Q: The target is the choline ABC transporter substrate-binding protein from Pseudomonas.

Target sequence: MKLSITTAACAALLTFASGTWAAEPAACQTVRMGAVNWTDVVASSAVAQALLDGLGYKVKQTSASQQIILAGMAEKRLDVFLGYWQPTMQAVAQPYLDKQQIEVISPATLGDAQSTYAVPAYASEGGLKTFADIARFRDKLNNRIYLIEPGSGANRITAQMIADNTFGLQGFQAVESSEAGMLTAVKRAIKREQWVVFAGWKPHPMNLQIDMKYLSGSDGVFGPDEGAATVSIMTAAGYQQQCANVATLLHNLRFNSLQVSQVMAPILERKPPLDAARAWLKAHPEQVSAWLAGVTRFDGQPADAAQLALK

Starting minibinder: MDKEQREFYQKMFNQLLQDFLRKLENVKDDGEGSEERTEEVFQQFMSDLEAVFQFMLEEFKEEQ

This is the structural model for those sequences.
Amino acid sequence: MKLSITTAACAALLTFASGTWAAEPAACQTVRMGAVNWTDVVASSAVAQALLDGLGYKVKQTSASQQIILAGMAEKRLDVFLGYWQPTMQAVAQPYLDKQQIEVISPATLGDAQSTYAVPAYASEGGLKTFADIARFRDKLNNRIYLIEPGSGANRITAQMIADNTFGLQGFQAVESSEAGMLTAVKRAIKREQWVVFAGWKPHPMNLQIDMKYLSGSDGVFGPDEGAATVSIMTAAGYQQQCANVATLLHNLRFNSLQVSQVMAPILERKPPLDAARAWLKAHPEQVSAWLAGVTRFDGQPADAAQLALK
Amino acid sequence: MDKEQREFYQKMFNQLLQDFLRKLENVKDDGEGSEERTEEVFQQFMSDLEAVFQFMLEEFKEEQ
């Protein structure tokens, strides 16, 4: 077979593959990743960074609230965000999706997540089991629902329910803070045997640290049953076409709740997230190989899972 | 920056301030632990401000 140069791109690969991609443009070497300070997103972002670092990319993480990250992607100041929780974030994201400023990678990166209101087990045993139950216990709850950052999906949902008197919640206060601030308040309430309703989600260390139960019956405000949810990767519009090698890796990244929890455990013990991610990757070479399928290094050389595990 | 970009950043800064002030109102729920929660509110506000200024800086550099 004669070698033909008439079909070669400026940065053609040495071998033909589906997609016939050349080495990526120089601008793709820096991957601008948004990250909210939620322990599960911190963990998954660190895994993605460790993989990209090992492939010759330079990851720049921007830590900010959900609203700032989405706006940054829409303005093309951020490329990638690994923390798109559905259904809770869908209303916040929808304006950007309708304008095609942000894209969502399908299928979801994490398909077995959970996000809804939770209570201590003793409050559940005392009768607080559903969203319809919350208002009956307003006095025990001091009219408070404990939440995370303003503008997050759960916080917007809660504000709307209070405004509309959904489930009789008019007069409740949405106590907005952060993941850390909410969990500190919840753990203190539990130590005092007080009742508290708060934003709960899986995977997250809180499920091991707190004897807690999720509420059901949100009537489509949160996911079905007890808050069934997914987590997906978002990219800025056009990023996946411009930086196809990174996009291939992002499409391959599929976690389950156990894997995310395994990375989160050392992070909870105050290990640097990137170190926790690298240790996890080193221990799971078959998973790394699967995630690298069809992926090259930034310079176009073959990716090697064994070399990433040795870093 | 053009007019649309200036309006975008103005909206972002206004939203950050509103969120910050609302979070400060919520911190007064109890005396103990409120100091740590207050520090977190300020730290998050500063982190968000830094992110927005970084976006603006990169945009300004690209226009030169």

A: Every structure and every effect on binding described here comes from computation, not measurement.

Q: What does the swap Ser47Val do in the binder's second helix?

A: Ser47 hydrogen-bonds to the backbone of target Ser63. Predicted binding stays about the same, so the starting design remains the incumbent, the best so far. Valine rests against Ser63, and that packing may offset the lost bond.

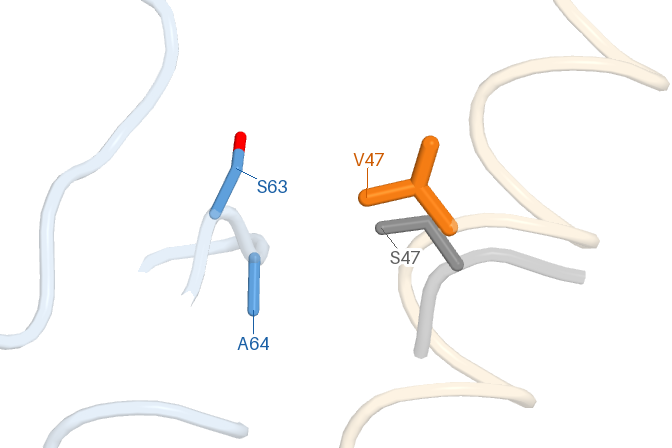
Ser47Val beside target Ser63 and Ala64, with the old side chain gray, the new one orange and target residues blue. These views use one predicted model apiece and draw its polar contacts as dashes; the text follows the consensus of the predictions, so the two can differ.

Q: And Phe8Tyr, in the first helix?

A: Phe8 lies against target Ala71 and Glu75. The swap makes no appreciable difference to predicted binding and is dropped. Tyrosine keeps only Glu75, and binder Met12 loses its packing while binder Glu59 reaches target Arg77, perhaps an even trade.

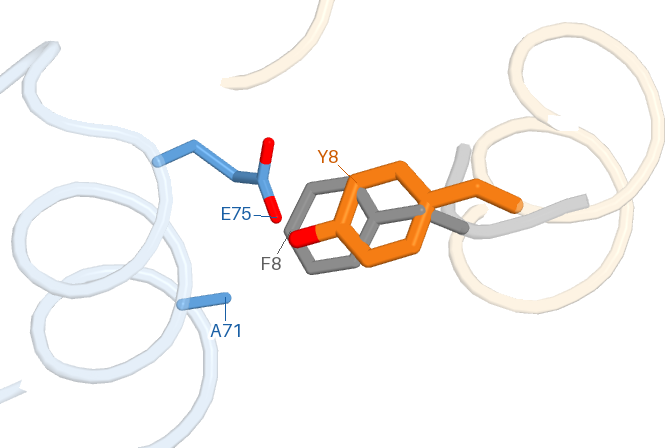
Phe8Tyr with target Ala71 and Glu75.

Q: What about Glu62Asp, near the end of the second helix?

A: Glu62 forms a salt bridge with target Arg77. The variant is predicted to bind about as well, and the incumbent stays. Aspartate keeps the bridge, suggesting that either acid can reach.

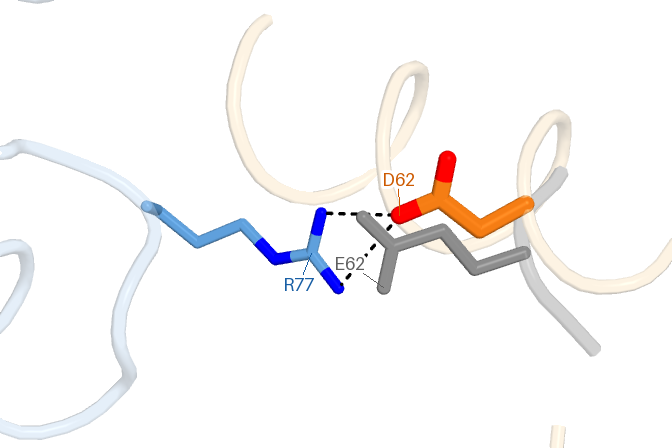
Glu62Asp with target Arg77.

Q: How does Gln15Trp fare?

A: Gln15, in the first helix, only grazes target Gln67. This swap is predicted to boost binding and gives a new incumbent. Tryptophan packs against target Gln67 and Ile68, its broad ring probably burying surface that glutamine leaves exposed.

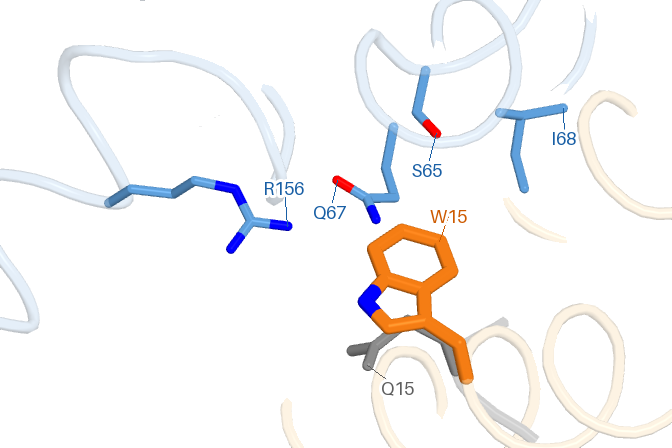
Gln15Trp among target Ser65, Gln67, Ile68 and Arg156.

Q: What happens with Ser47Glu?

A: Ser47 still bonds to the backbone of target Ser63. Predicted binding holds level, and serine stays. Glutamate also hydrogen-bonds to Ser63, so one bond may simply replace another.

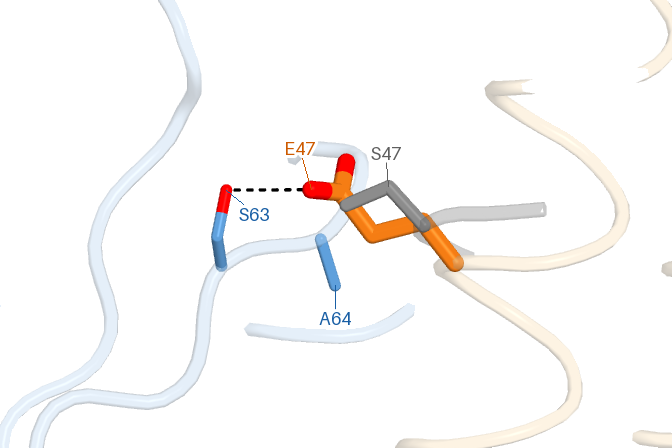
Ser47Glu beside target Ser63 and Ala64.

Q: And Phe55Trp, in the second helix?

A: Phe55 nestles against target Gly72, Arg77 and Leu78. The variant is predicted to bind more weakly and is set aside. Tryptophan keeps those partners and adds target Ile68, while binder Asp19 leaves target Pro150. These contacts don't clearly explain the decline.

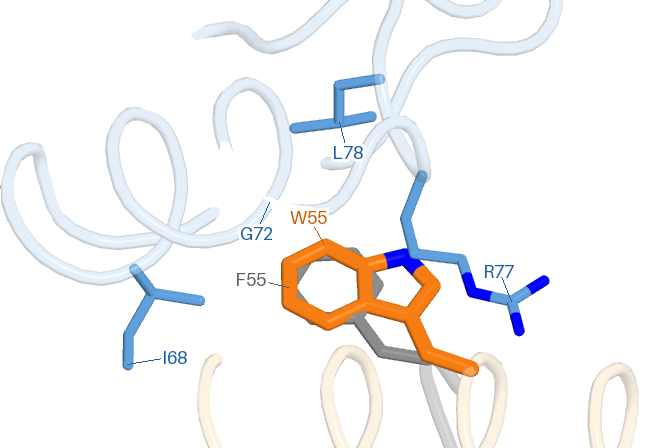
Phe55Trp with target Ile68, Gly72, Arg77 and Leu78.

Q: What about Phe55Asp?

A: This replaces the same ring on the same patch. It is predicted to diminish binding sharply, so the incumbent stands. No reliable bound arrangement emerges; a small, charged side chain probably cannot supply the ring's nonpolar packing.

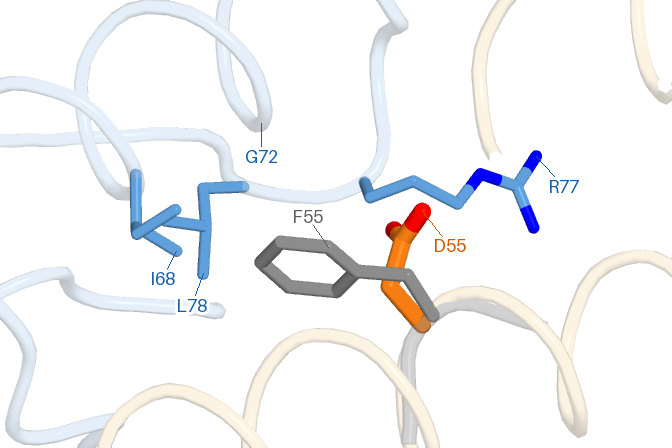
Phe55Asp laid onto the earlier design's pose, with target Ile68, Gly72, Arg77 and Leu78.

Q: How do Gly31Phe, Asp48Ile and Glu59Lys do together?

A: Gly31, in the binder's loop, has no steady partner. In the second helix, Asp48 hydrogen-bonds to the backbone and side chain of target Ser65 and touches Ile68, while binder Glu59 brushes target Arg77. The combination is predicted to bind far more weakly and is discarded. Its placement on the target is uncertain. Losing the Ser65 bonds is a plausible cause, but the trial isolates no single swap.

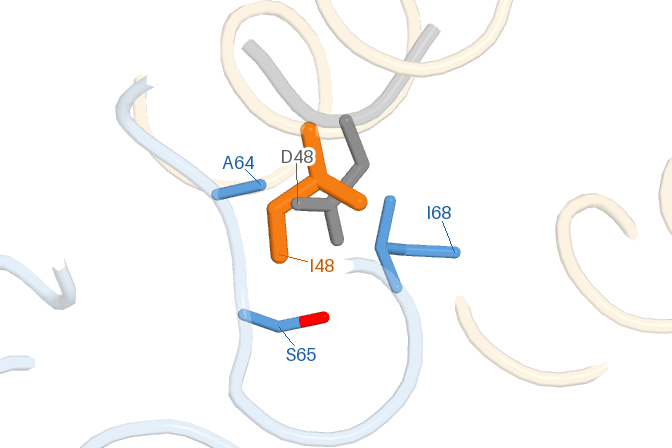
Asp48Ile overlaid on the earlier design's pose, near target Ala64, Ser65 and Ile68.

Q: What does Asp30Thr do at the end of the first helix?

A: Asp30 makes a salt bridge with target Arg144. Computed binding is essentially unchanged, and the swap is not kept. Threonine bonds to Arg144 through its own backbone and touches target Gln173 and Val175, which may compensate for the missing charge.

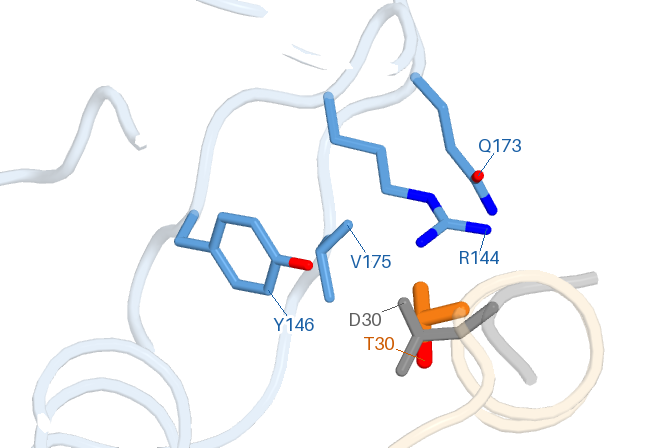
Asp30Thr among target Arg144, Tyr146, Gln173 and Val175.

Q: And Met12Phe, Leu16Tyr and Glu32Tyr in one trial?

A: In the first helix, Met12 touches target Ile68 and Ala71, and binder Leu16 also meets Ile68. The loop's Glu32 pairs with target Arg192. These swaps are predicted to diminish binding greatly, and none is kept. Binder Phe12 retains only Ile68, Tyr16 has no steady partner, and Trp15 loses Ile68. Binder Tyr32 finds target Tyr146, Ala185, Ala189 and Gln194. Crowding around Ile68 or the lost salt bridge could be responsible.

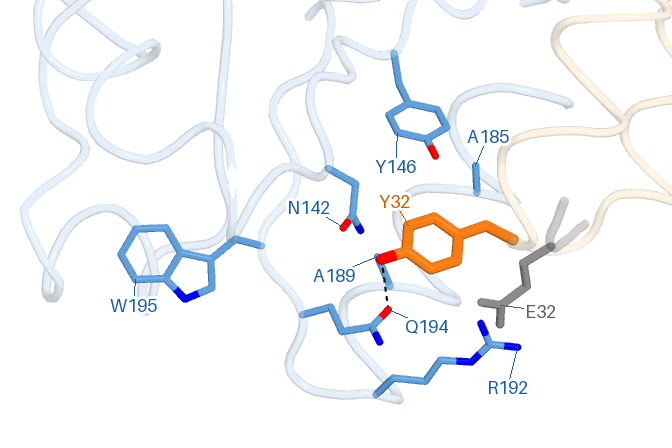
Glu32Tyr with target residues including Tyr146, Ala185, Ala189, Arg192 and Gln194.

Q: What about combining Asp29Lys, Asp30Thr and Phe55Trp?

A: Binder Asp29, late in the first helix, bonds through its backbone to target Arg144, which also pairs with binder Asp30. Phe55 sits on target Gly72, Arg77 and Leu78. This design is predicted to bind more tightly and becomes the incumbent.

Lys29 touches target Gln173, Thr30 meets target Val175 and bonds through its backbone to Arg144, and Trp55 adds target Ile68. Binder Asn26 also gains a bond to the backbone of target Glu176. Alone, Asp30Thr is neutral and Phe55Trp unfavorable, so the gain may come from Lys29 or from the swaps acting together.

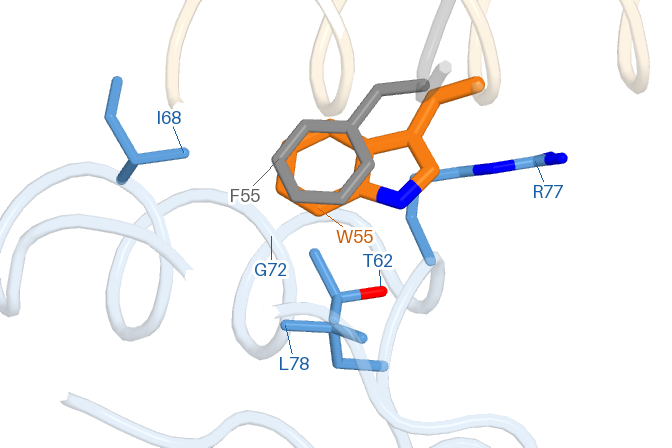
Phe55Trp among target Thr62, Ile68, Gly72, Arg77 and Leu78.

Q: How does Ser47Glu fare on this incumbent?

A: Serine's partner is still the backbone of target Ser63. Again predicted binding hardly moves, and the swap is left out. Glutamate hydrogen-bonds to target Asn37 and Ser63, perhaps only repaying the cost of shedding water.

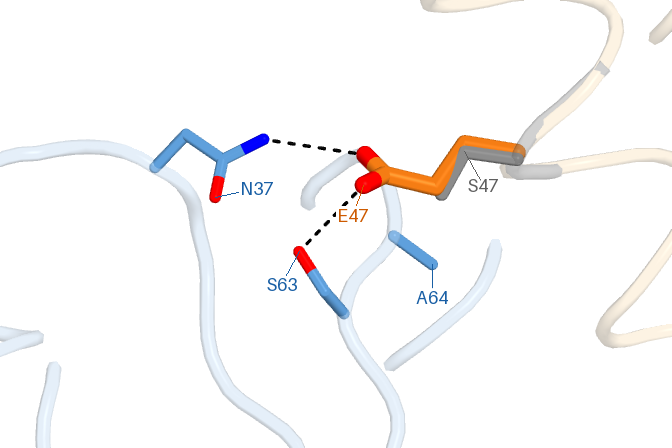
Ser47Glu with target Asn37, Ser63 and Ala64.

Q: And Gln44Phe, Asp48Gln and Trp55Gln, all in the second helix?

A: Gln44 skims target Ala64 and Ser65, Asp48 bonds to target Ser65, and Trp55 covers target Ile68, Gly72, Arg77 and Leu78. The variant is predicted to bind much more weakly, leaving the incumbent in place. It yields no trustworthy pose. Removing the ring while altering the Ser65 partner may undo two anchors, though the swaps' effects can't be separated.

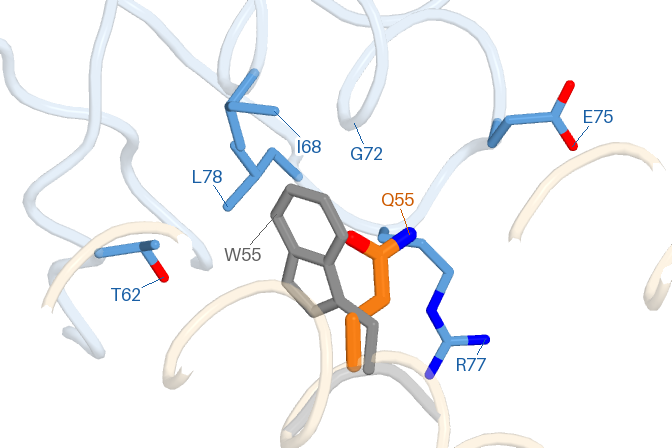
Trp55Gln laid onto the earlier design's pose, near target Ile68, Gly72, Arg77 and Leu78.

Q: What does Arg37Tyr do?

A: Arg37, early in the binder's second helix, hydrogen-bonds to the backbone of target Glu176 and touches Ser177. The swap is predicted to diminish binding, so arginine stays. Tyrosine lies against target Ser177 and Ser178 without that bond, and binder Asn26, Thr30 and Glu40 lose hydrogen bonds too. Arginine probably supports a wider polar network.

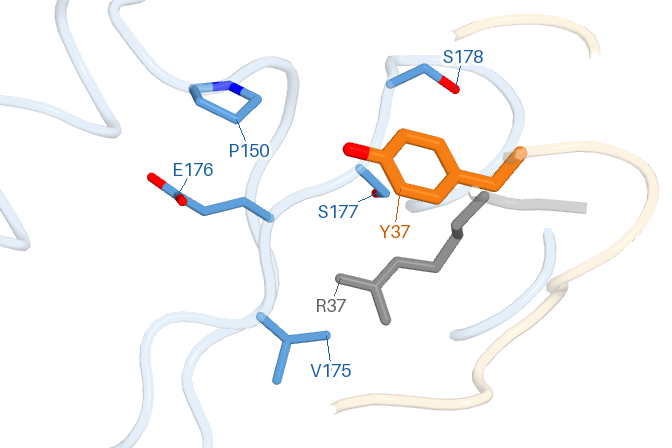
Arg37Tyr with target Pro150, Val175, Glu176, Ser177 and Ser178.

Q: And Met12Gln?

A: In the incumbent, Met12 rests on target Ala71. The variant is predicted to bind more tightly and takes over. Glutamine only brushes target Ile68 and Ala71, and binder Leu16 loses Ile68, so the contacts don't explain the gain.

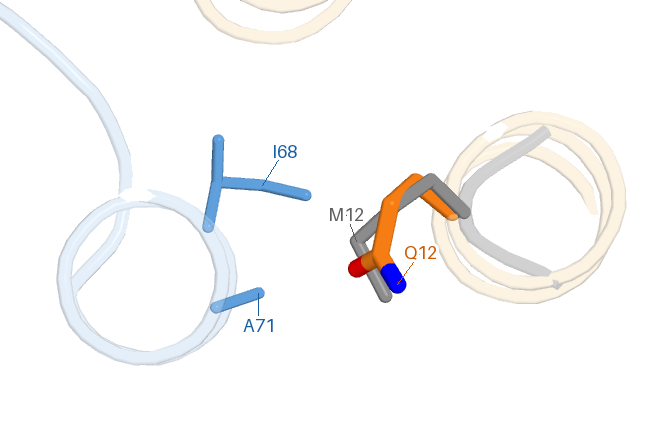
Met12Gln beside target Ile68 and Ala71.

Q: Which design is best overall?

A: The one carrying Met12Gln, Gln15Trp, Asp29Lys, Asp30Thr and Phe55Trp. It is predicted to bind far more tightly than the start, with a confidently modelled interface.

Final sequence: MDKEQREFYQKQFNWLLQDFLRKLENVKKTGEGSEERTEEVFQQFMSDLEAVFQWMLEEFKEEQ

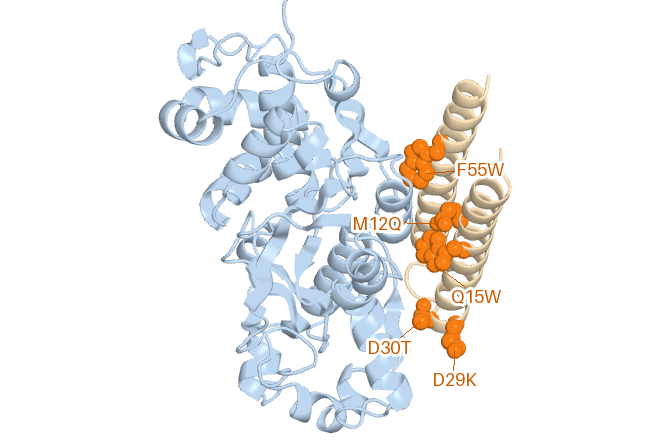
The final complex, with the target pale blue, the binder pale orange and side chains that differ from the start as orange spheres.

Q: What does this target want from a binder?

A: The predictions favor aromatic packing around target Ile68: tryptophan at binder position 15, and a ring at 55 reaching target Gly72, Arg77 and Leu78. Tryptophan at 55 features in a gain only alongside other swaps.

Polar contacts complete the favored interface. Binder Asp48 bonds to target Ser65, and binder Asn26, Arg37 and Glu40 bond along the target stretch from Ala174 to Ser178. Acids at binder positions 58, 59 and 62 meet target Arg77, while binder Glu32 pairs with target Arg144 and Arg188.

Binder positions 8, 47 and 62 tolerate the swaps tried, and position 12 favors glutamine over methionine. The predictions argue against aspartate at 55 and tyrosine at 37. Less certainly, since those swaps come in groups, they also discourage replacing Asp48, placing glutamine at 55, or adding rings at 12, 16 and 32 together.